# Fitting a helical minibinder to an Aha1-like domain

A surface that mixes aromatic rings, small hydroxyl groups and charges asks a binder to cover greasy patches without stranding polar atoms. That is the problem at this site on the Activator of Hsp90 ATPase homologue 1/2-like C-terminal domain-containing protein. All structures and binding effects here come from computation, not from experiment.

Target sequence: MTETARTSLPIAARRDAIWHALTDPDTIARYMYGARVTTDWQAGSPITYRGEWEGKPYEDKGTILEIVPGERLVTSYYSPLSGKPDVPESYQTVSYLLADDGDRTLVTITQDGCADRAESDRMSANWASTLESLRSVVEQS

Starting binder: NSDIYKAFEGMSAEEIEKKLREIYEEALKEIREADSEDTVRYEYELFMAYRANMAALLNTAESKR

Modelled complex:
């Protein structure tokens, strides 16, 4: 009934450098336009993303569902800005997967729970922009 | 999508941020003036796109320095 957004990008860096960028709050803020992440990076723990939109604060949140350093990070995700109630049915699952790609690392991001194909296509385009930003941050000397 | 980067070519990070913010503020105004049943959803989608695209443009501009 729902669609999943999916985007991949090869990045010229080792898994550990990319993993650092995925889990370091200061680095995350650089490719997530200032979003500030708070979590202890343990499975079962909350994760929150705070920032501003139109001068007003927002706080997106979820739970770390799975974390395997250098391989995958899976979280649930909910934004009050979606207008949906804060109930389990409103949460999506976001995954970050790292795989070897020769001398590079293939980074794949997925987000489930899209209402239709048009939404999943737009979300995929947003994640593609985020992946380009991540690549720029990681590949800078 | 690659064409969006061409529209900002040669601009400083400050100029890019200002111009993109203006574009998104105008889009948000149009969504609110339309006042449809989907206004909240459209605003949320605009927020998600803004966050992703702003970061990408600013980081790409810095890498080209």
């Amino acid at each position: 009934m729902t669609e999943t957004a999916r985007t991949s990008l090869p990045i010229a860096a080792r898994r550990d450098a990319i993993w650092h960028a995925l889990t370091d709050p200061d680095t995350i803020a650089r490719y997530m336009y200032g979003a500030r992440v708070t979590t202890d990076w343990q499975a079962g723990s909350p994760i929150t993303y705070r920032g501003e939109w139109e001068g007003k604060p927002y706080e997106d949140k979820g739970t770390i569902l799975e974390i395997v350093p250098g391989e995958r990070l899976v979280t649930s995700y909910y934004s009050p800005l979606s207008g949906k109630p804060d109930v389990p049915e409103s949460y999506q699952t976001v995954s970050y997967l790292l795989a070897d790609d020769g001398d590079r690392t293939l980074v794949t991001i997925t987000q489930d729970g899209c209402a239709d194909r048009a939404e999943s296509d737009r979300m995929s385009a947003n994640w593609a922009s985020t992946l380009e930003s991540l690549r720029s941050v990681v590949e800078q000397s | 999508n690659s064409d969006i980067y061409k529209a900002f070519e040669g601009m400083s990070a400050e100029e890019i941020e200002k111009k993109l913010r203006e574009i998104y503020e105008e889009a948000l105004k149009e969504i609110r003036e339309a006042d449809s049943e989907d206004t909240v959803r459209y605003e949320y989608e605009l927020f998600m796109a803004y966050r992703a695209n702003m970061a990408a443009l600013l980081n790409t501009a810095e890498s080209k320095r």

The 65-residue binder makes most of its contacts through its third helix. Each mutant is built on and compared with the working design, the best sequence so far. Residues belong to the binder unless assigned to the target.

## M48Q/A55K

On helix 3, M48 rests against target M123, while A55 lies against target Y31 and Y33 and hydrogen-bonds through its backbone to target S133. Computed binding drops sharply, and no reliable complex forms. Lysine may crowd alanine's niche, and glutamine may be too polar for a methionine partner.

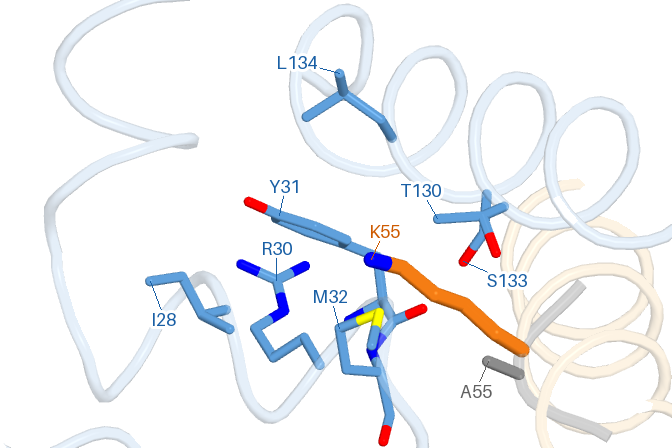
A55K overlaid on the earlier pose near target Y31 and S133, with old side chains gray, new ones orange and target residues blue. Here and below, any dashes link polar atoms that lie close in one sampled model; the text goes by what most predictions agree on, which may be fewer bonds.

## E45A/A49L

E45 forms a salt bridge with target R122 but lies near the like-charged target E119; A49 grazes target N126. The mutant underperforms in silico. A45 now touches target R122 and L49 reaches target A125, but these contacts apparently cannot replace the bridge. The links from M48 to target M123 and from R32 to target E54 also disappear.

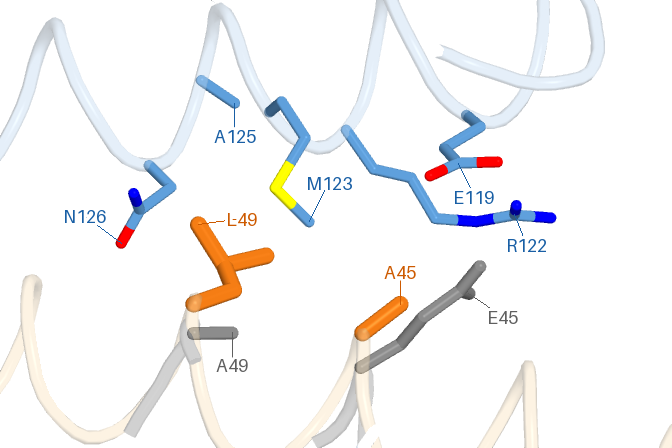
E45A/A49L with target E119, R122, A125 and N126.

## Y44F/F47L/A49I

Y44 covers target S79, L81 and S82, F47 sits against target W53, Y58 and L81, and A49 skims target N126. The predicted effect is strongly negative. With no dependable pose, the cause could be the lost hydroxyl, the lost ring or the added branching.

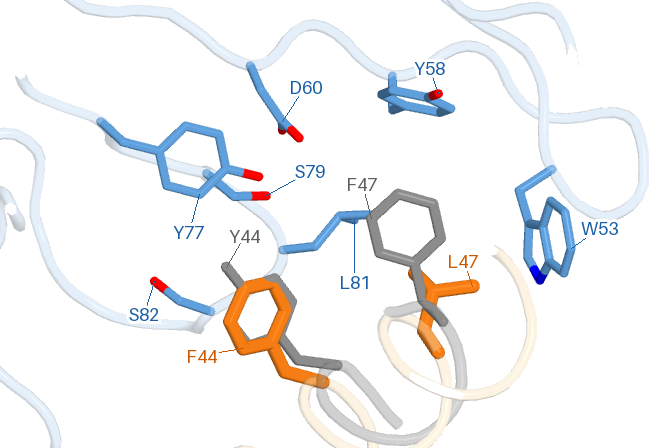
Y44F and F47L among target W53, Y58, L81 and S82.

## L28I/R41E/M48D

L28, on helix 2, leans on target E54. R41 faces another positive charge, target R122, and M48 meets target M123. This mutant is predicted to impair binding severely and has no convincing pose. Aspartate against methionine is a likely liability, since covering a charge costs it its water.

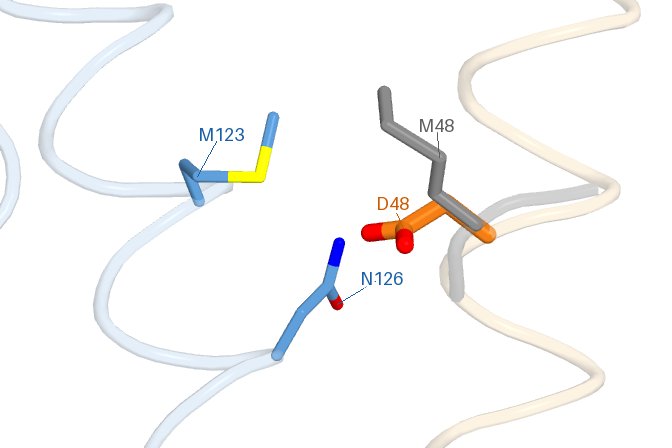
M48D overlaid on the earlier pose beside target M123 and N126.

## F47L/Y50K/A55G

These substitutions fall along the target's aromatic patch: F47 touches its W53 and Y58, Y50 its Y33 and W53, and A55 its Y31 and Y33. Computed binding falls steeply, leaving the pose uncertain. Removing two rings and a methyl group may strip away too much surface, and glycine can also loosen a helix.

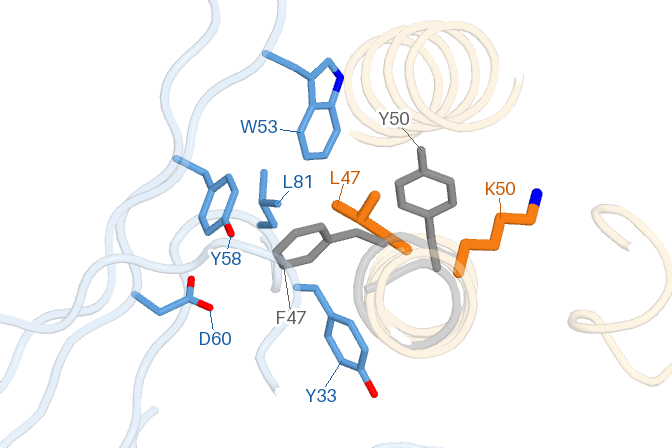
F47L and Y50K near target Y33, W53 and Y58.

## R41Y/F47L

R41 sits close to target R122, and F47 spans target W53, Y58 and L81. The pair outperforms the start in silico and becomes the working design. Y41 lies against target S82, K84 and E119, hydrogen-bonding to the glutamate, whereas L47 keeps only target W53. Trading repulsion for a hydrogen bond plausibly drives the gain, though neither substitution is tested alone.

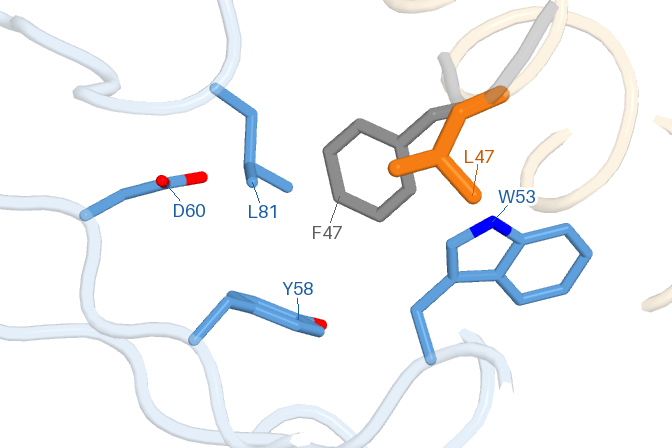
F47L with target W53, Y58 and L81.

## Y24F/Y44N/N59H

Y24, on helix 2, hydrogen-bonds to target W53, and Y44 covers target S79, L81 and S82. N59 hydrogen-bonds to target S133 and the backbone of target R30. The mutant underperforms badly in silico, without a trustworthy pose. Disturbed hydrogen bonds and the missing ring at 44 could both contribute.

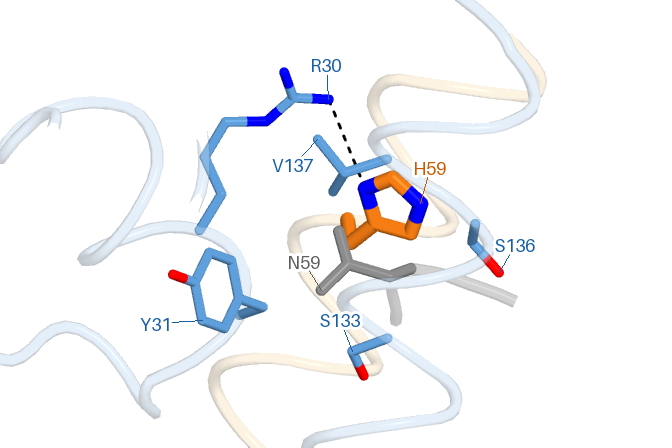
N59H beside target R30, S133 and V137.

## M48Q/A52G

M48 contacts target M123, and A52 fits against target N126. The predicted effect is large and negative. Q48 only brushes target Y77 and N126, and G52 only skims target S129 and T130. The middle of the helix seems to need the nonpolar contact these substitutions remove.

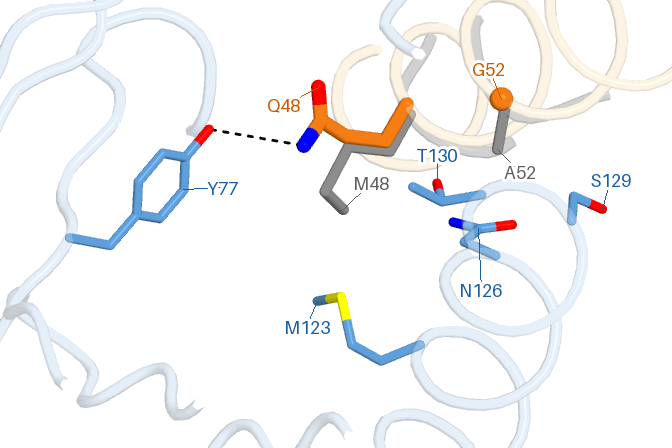
M48Q/A52G with target Y77, M123, N126 and T130.

## E45Y/L47A

E45 pairs with target R122, and L47 touches target W53. Computed binding goes down. Y45 hydrogen-bonds to target E119 and reaches target M123, while A47 still meets the tryptophan. The new contacts probably fail to repay the lost salt bridge, the smaller side chain at 47 and Y41's separation from target S82.

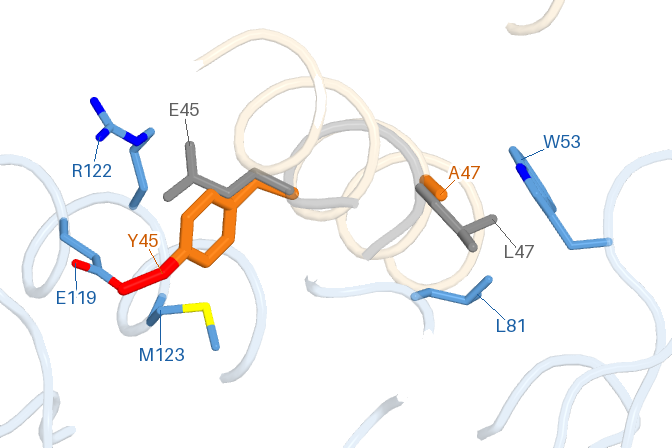
E45Y/L47A near target W53, E119, R122 and M123.

## R32P/V40L/Y41R

R32, on helix 2, grazes target E54, and V40 skirts target L81, S82 and G83. Y41 holds target S82, K84 and E119. The combination is predicted to impair binding greatly, and no pose is credible. Proline may disrupt the helix, while arginine may bring back the repulsion with target R122.

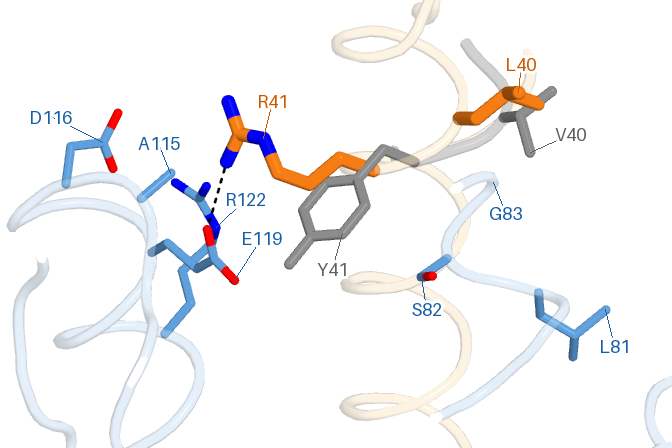
V40L and Y41R near target S82, E119 and R122.

## L47F/R51K/T60H

L47 touches only target W53. R51 lies against target Y33 and Y58, hydrogen-bonding to the latter, and T60 brushes target S136. The predicted effect is positive, so all three enter the working design. F47 regains target Y58 and L81, K51 retains the hydrogen bond and target Y33, and H60 stays peripheral. The ring's wider reach is the likeliest explanation, but it is not isolated.

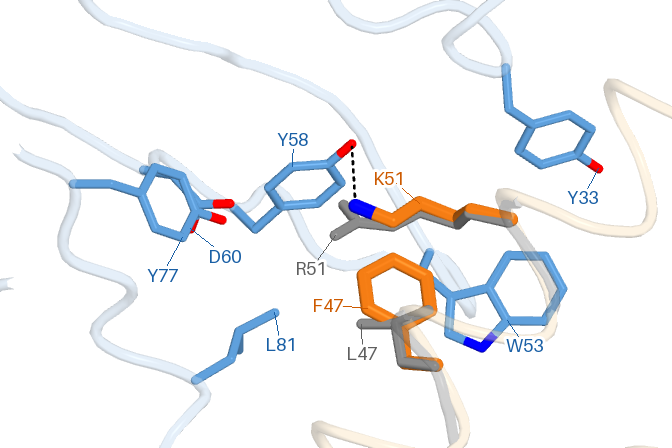
L47F and R51K among target Y33, W53, Y58 and L81.

## Y44L/E45I

Y44 rests on target S79, L81 and S82, and E45 bridges to target R122. Computed binding plunges, with no reliable placement of the binder. Aliphatic side chains offer neither tyrosine's flat, polar-tipped surface nor glutamate's charge, and either loss may matter.

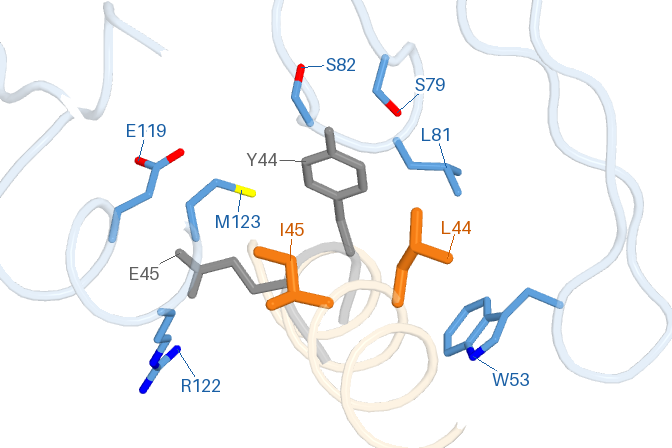
Y44L/E45I with target S79, L81, S82 and R122.

## Y41L/Y50F

Y41 hydrogen-bonds to target E119 and touches target S82 and K84; Y50 meets target W53. This mutant underperforms in silico. L41 makes no lasting contact, and F50 shifts to target Y33. Hydrophobicity alone appears insufficient at 41.

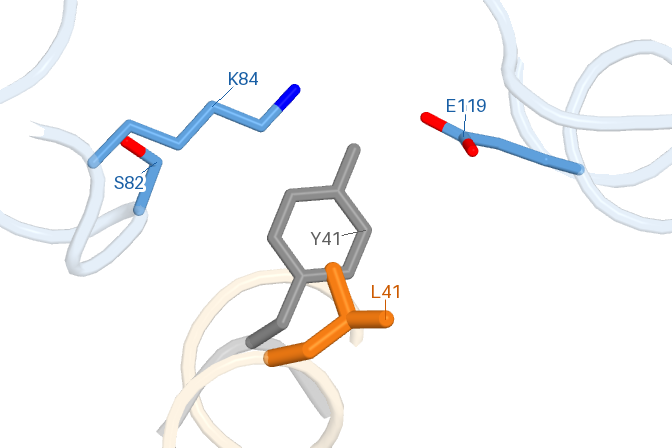
Y41L beside target S82, K84 and E119.

## S2L/Y5F

S2, in the N-terminal loop, has no stable partner, while Y5 on helix 1 lies against target E132. The pair is predicted to improve binding and is carried forward. L2 settles onto target A128, S129 and E132, and F5 preserves the tyrosine's contact. Leucine probably helps by covering exposed helix surface, though F5 may share the credit.

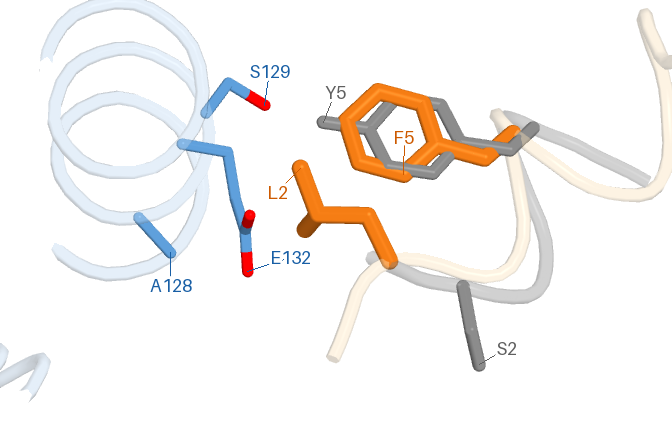
S2L/Y5F with target A128, S129 and E132.

## Y41H/A49Q

Y41 engages target S82, K84 and E119, whereas A49 hardly reaches target N126. The predicted effect is negative. H41 merely grazes the glutamate and Q49 gains nothing, suggesting that histidine is too short to stand in for tyrosine.

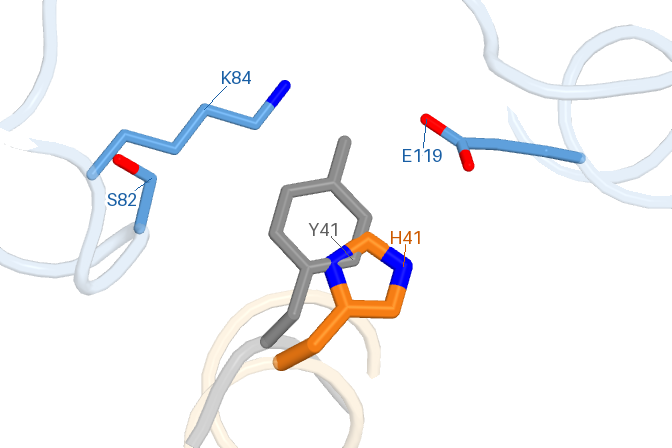
Y41H near target S82, K84 and E119.

## M11F/V40T

M11, in a loop, has no regular target contact, and V40 skirts target L81, S82 and G83. Computed binding is essentially unchanged, and the working design stays. F11 finds no partner, and T40, similar to valine in shape, keeps the same faint contacts.

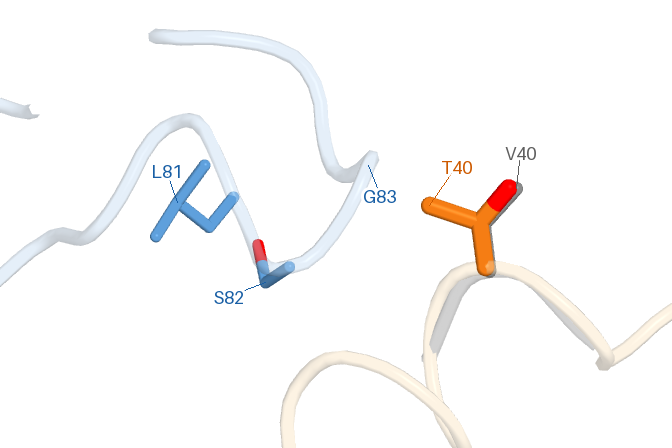
V40T beside target L81, S82 and G83.

## K19R/V40T/E43A

K19 on helix 2 and E43 on helix 3 lack steady partners, and V40 sits at the rim. The predicted effect is neutral, so none is adopted. R19 remains unengaged and T40 marginal; A43 touches target W53, evidently to little net benefit.

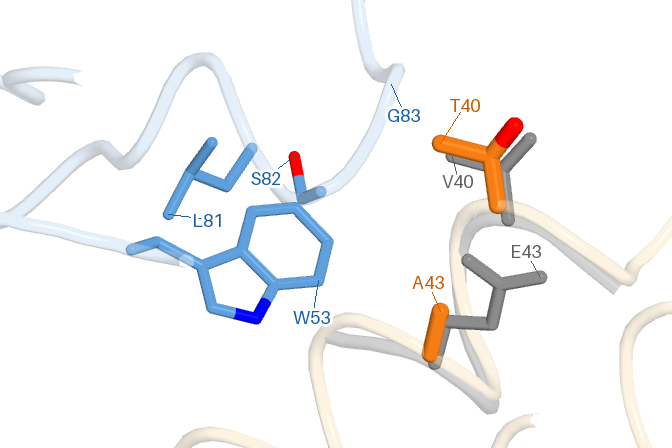
V40T and E43A near target W53, L81 and S82.

## Y44H/A49H/K51Y

Y44 covers target S79, L81 and S82, A49 skims target N126, and K51 touches target Y33 and hydrogen-bonds to target Y58. The mutant heavily underperforms in silico and yields no dependable pose. A smaller ring at 44 or crowding at 49 or 51 could be responsible.

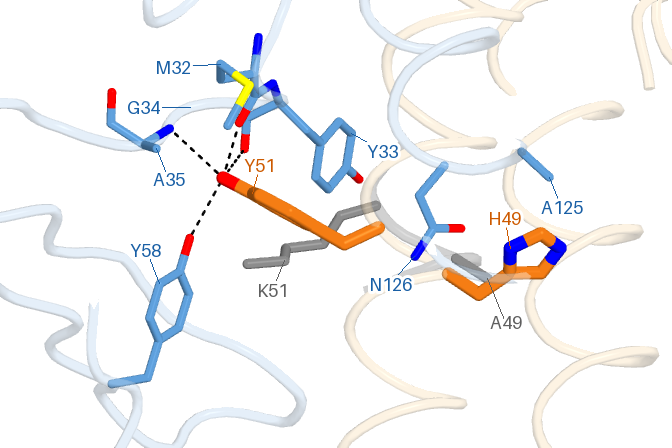
A49H and K51Y near target Y33, Y58 and N126.

## The resulting design

The best design carries S2L/Y5F/R41Y/R51K/T60H, with F47 restored. It far outperforms the start in silico, and its interface is modelled with confidence.

Final binder: NLDIFKAFEGMSAEEIEKKLREIYEEALKEIREADSEDTVYYEYELFMAYKANMAALLNHAESKR

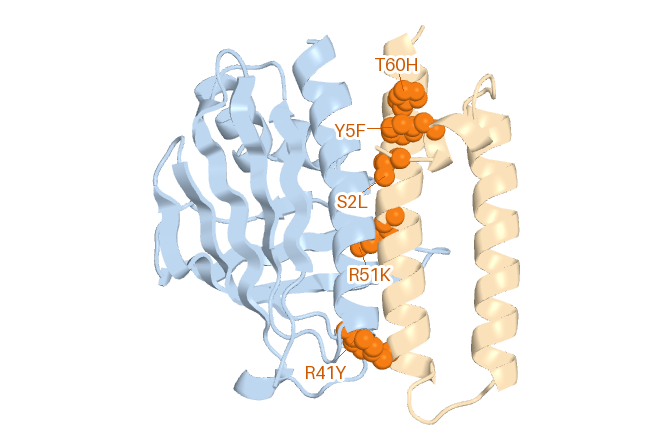
The final complex, with the target pale blue, the binder pale orange and side chains that differ from the start as orange spheres.

## What this target wants

The predictions favor aromatic side chains along helix 3: Y41 reaching target E119, Y44 over target S79, L81 and S82, and F47 and Y50 against the target's aromatic patch. Leucine is tolerated at 47 but covers less. Around these, the models favor E45 paired with target R122, nonpolar M48 against target M123, lysine or arginine at 51 bonding to target Y58, and N59 bonding to target R30 and S133. Alanine suits 49, 52 and 55, and L2 extends the interface onto target A128, S129 and E132.

The predictions argue against charged or shorter residues at 41, polar ones at 48, glycine at 52 or 55, bulk at 49 or 55, and replacing Y44 (even with phenylalanine) or E45. Because these substitutions all come in combinations, each preference is an inference from the overall pattern.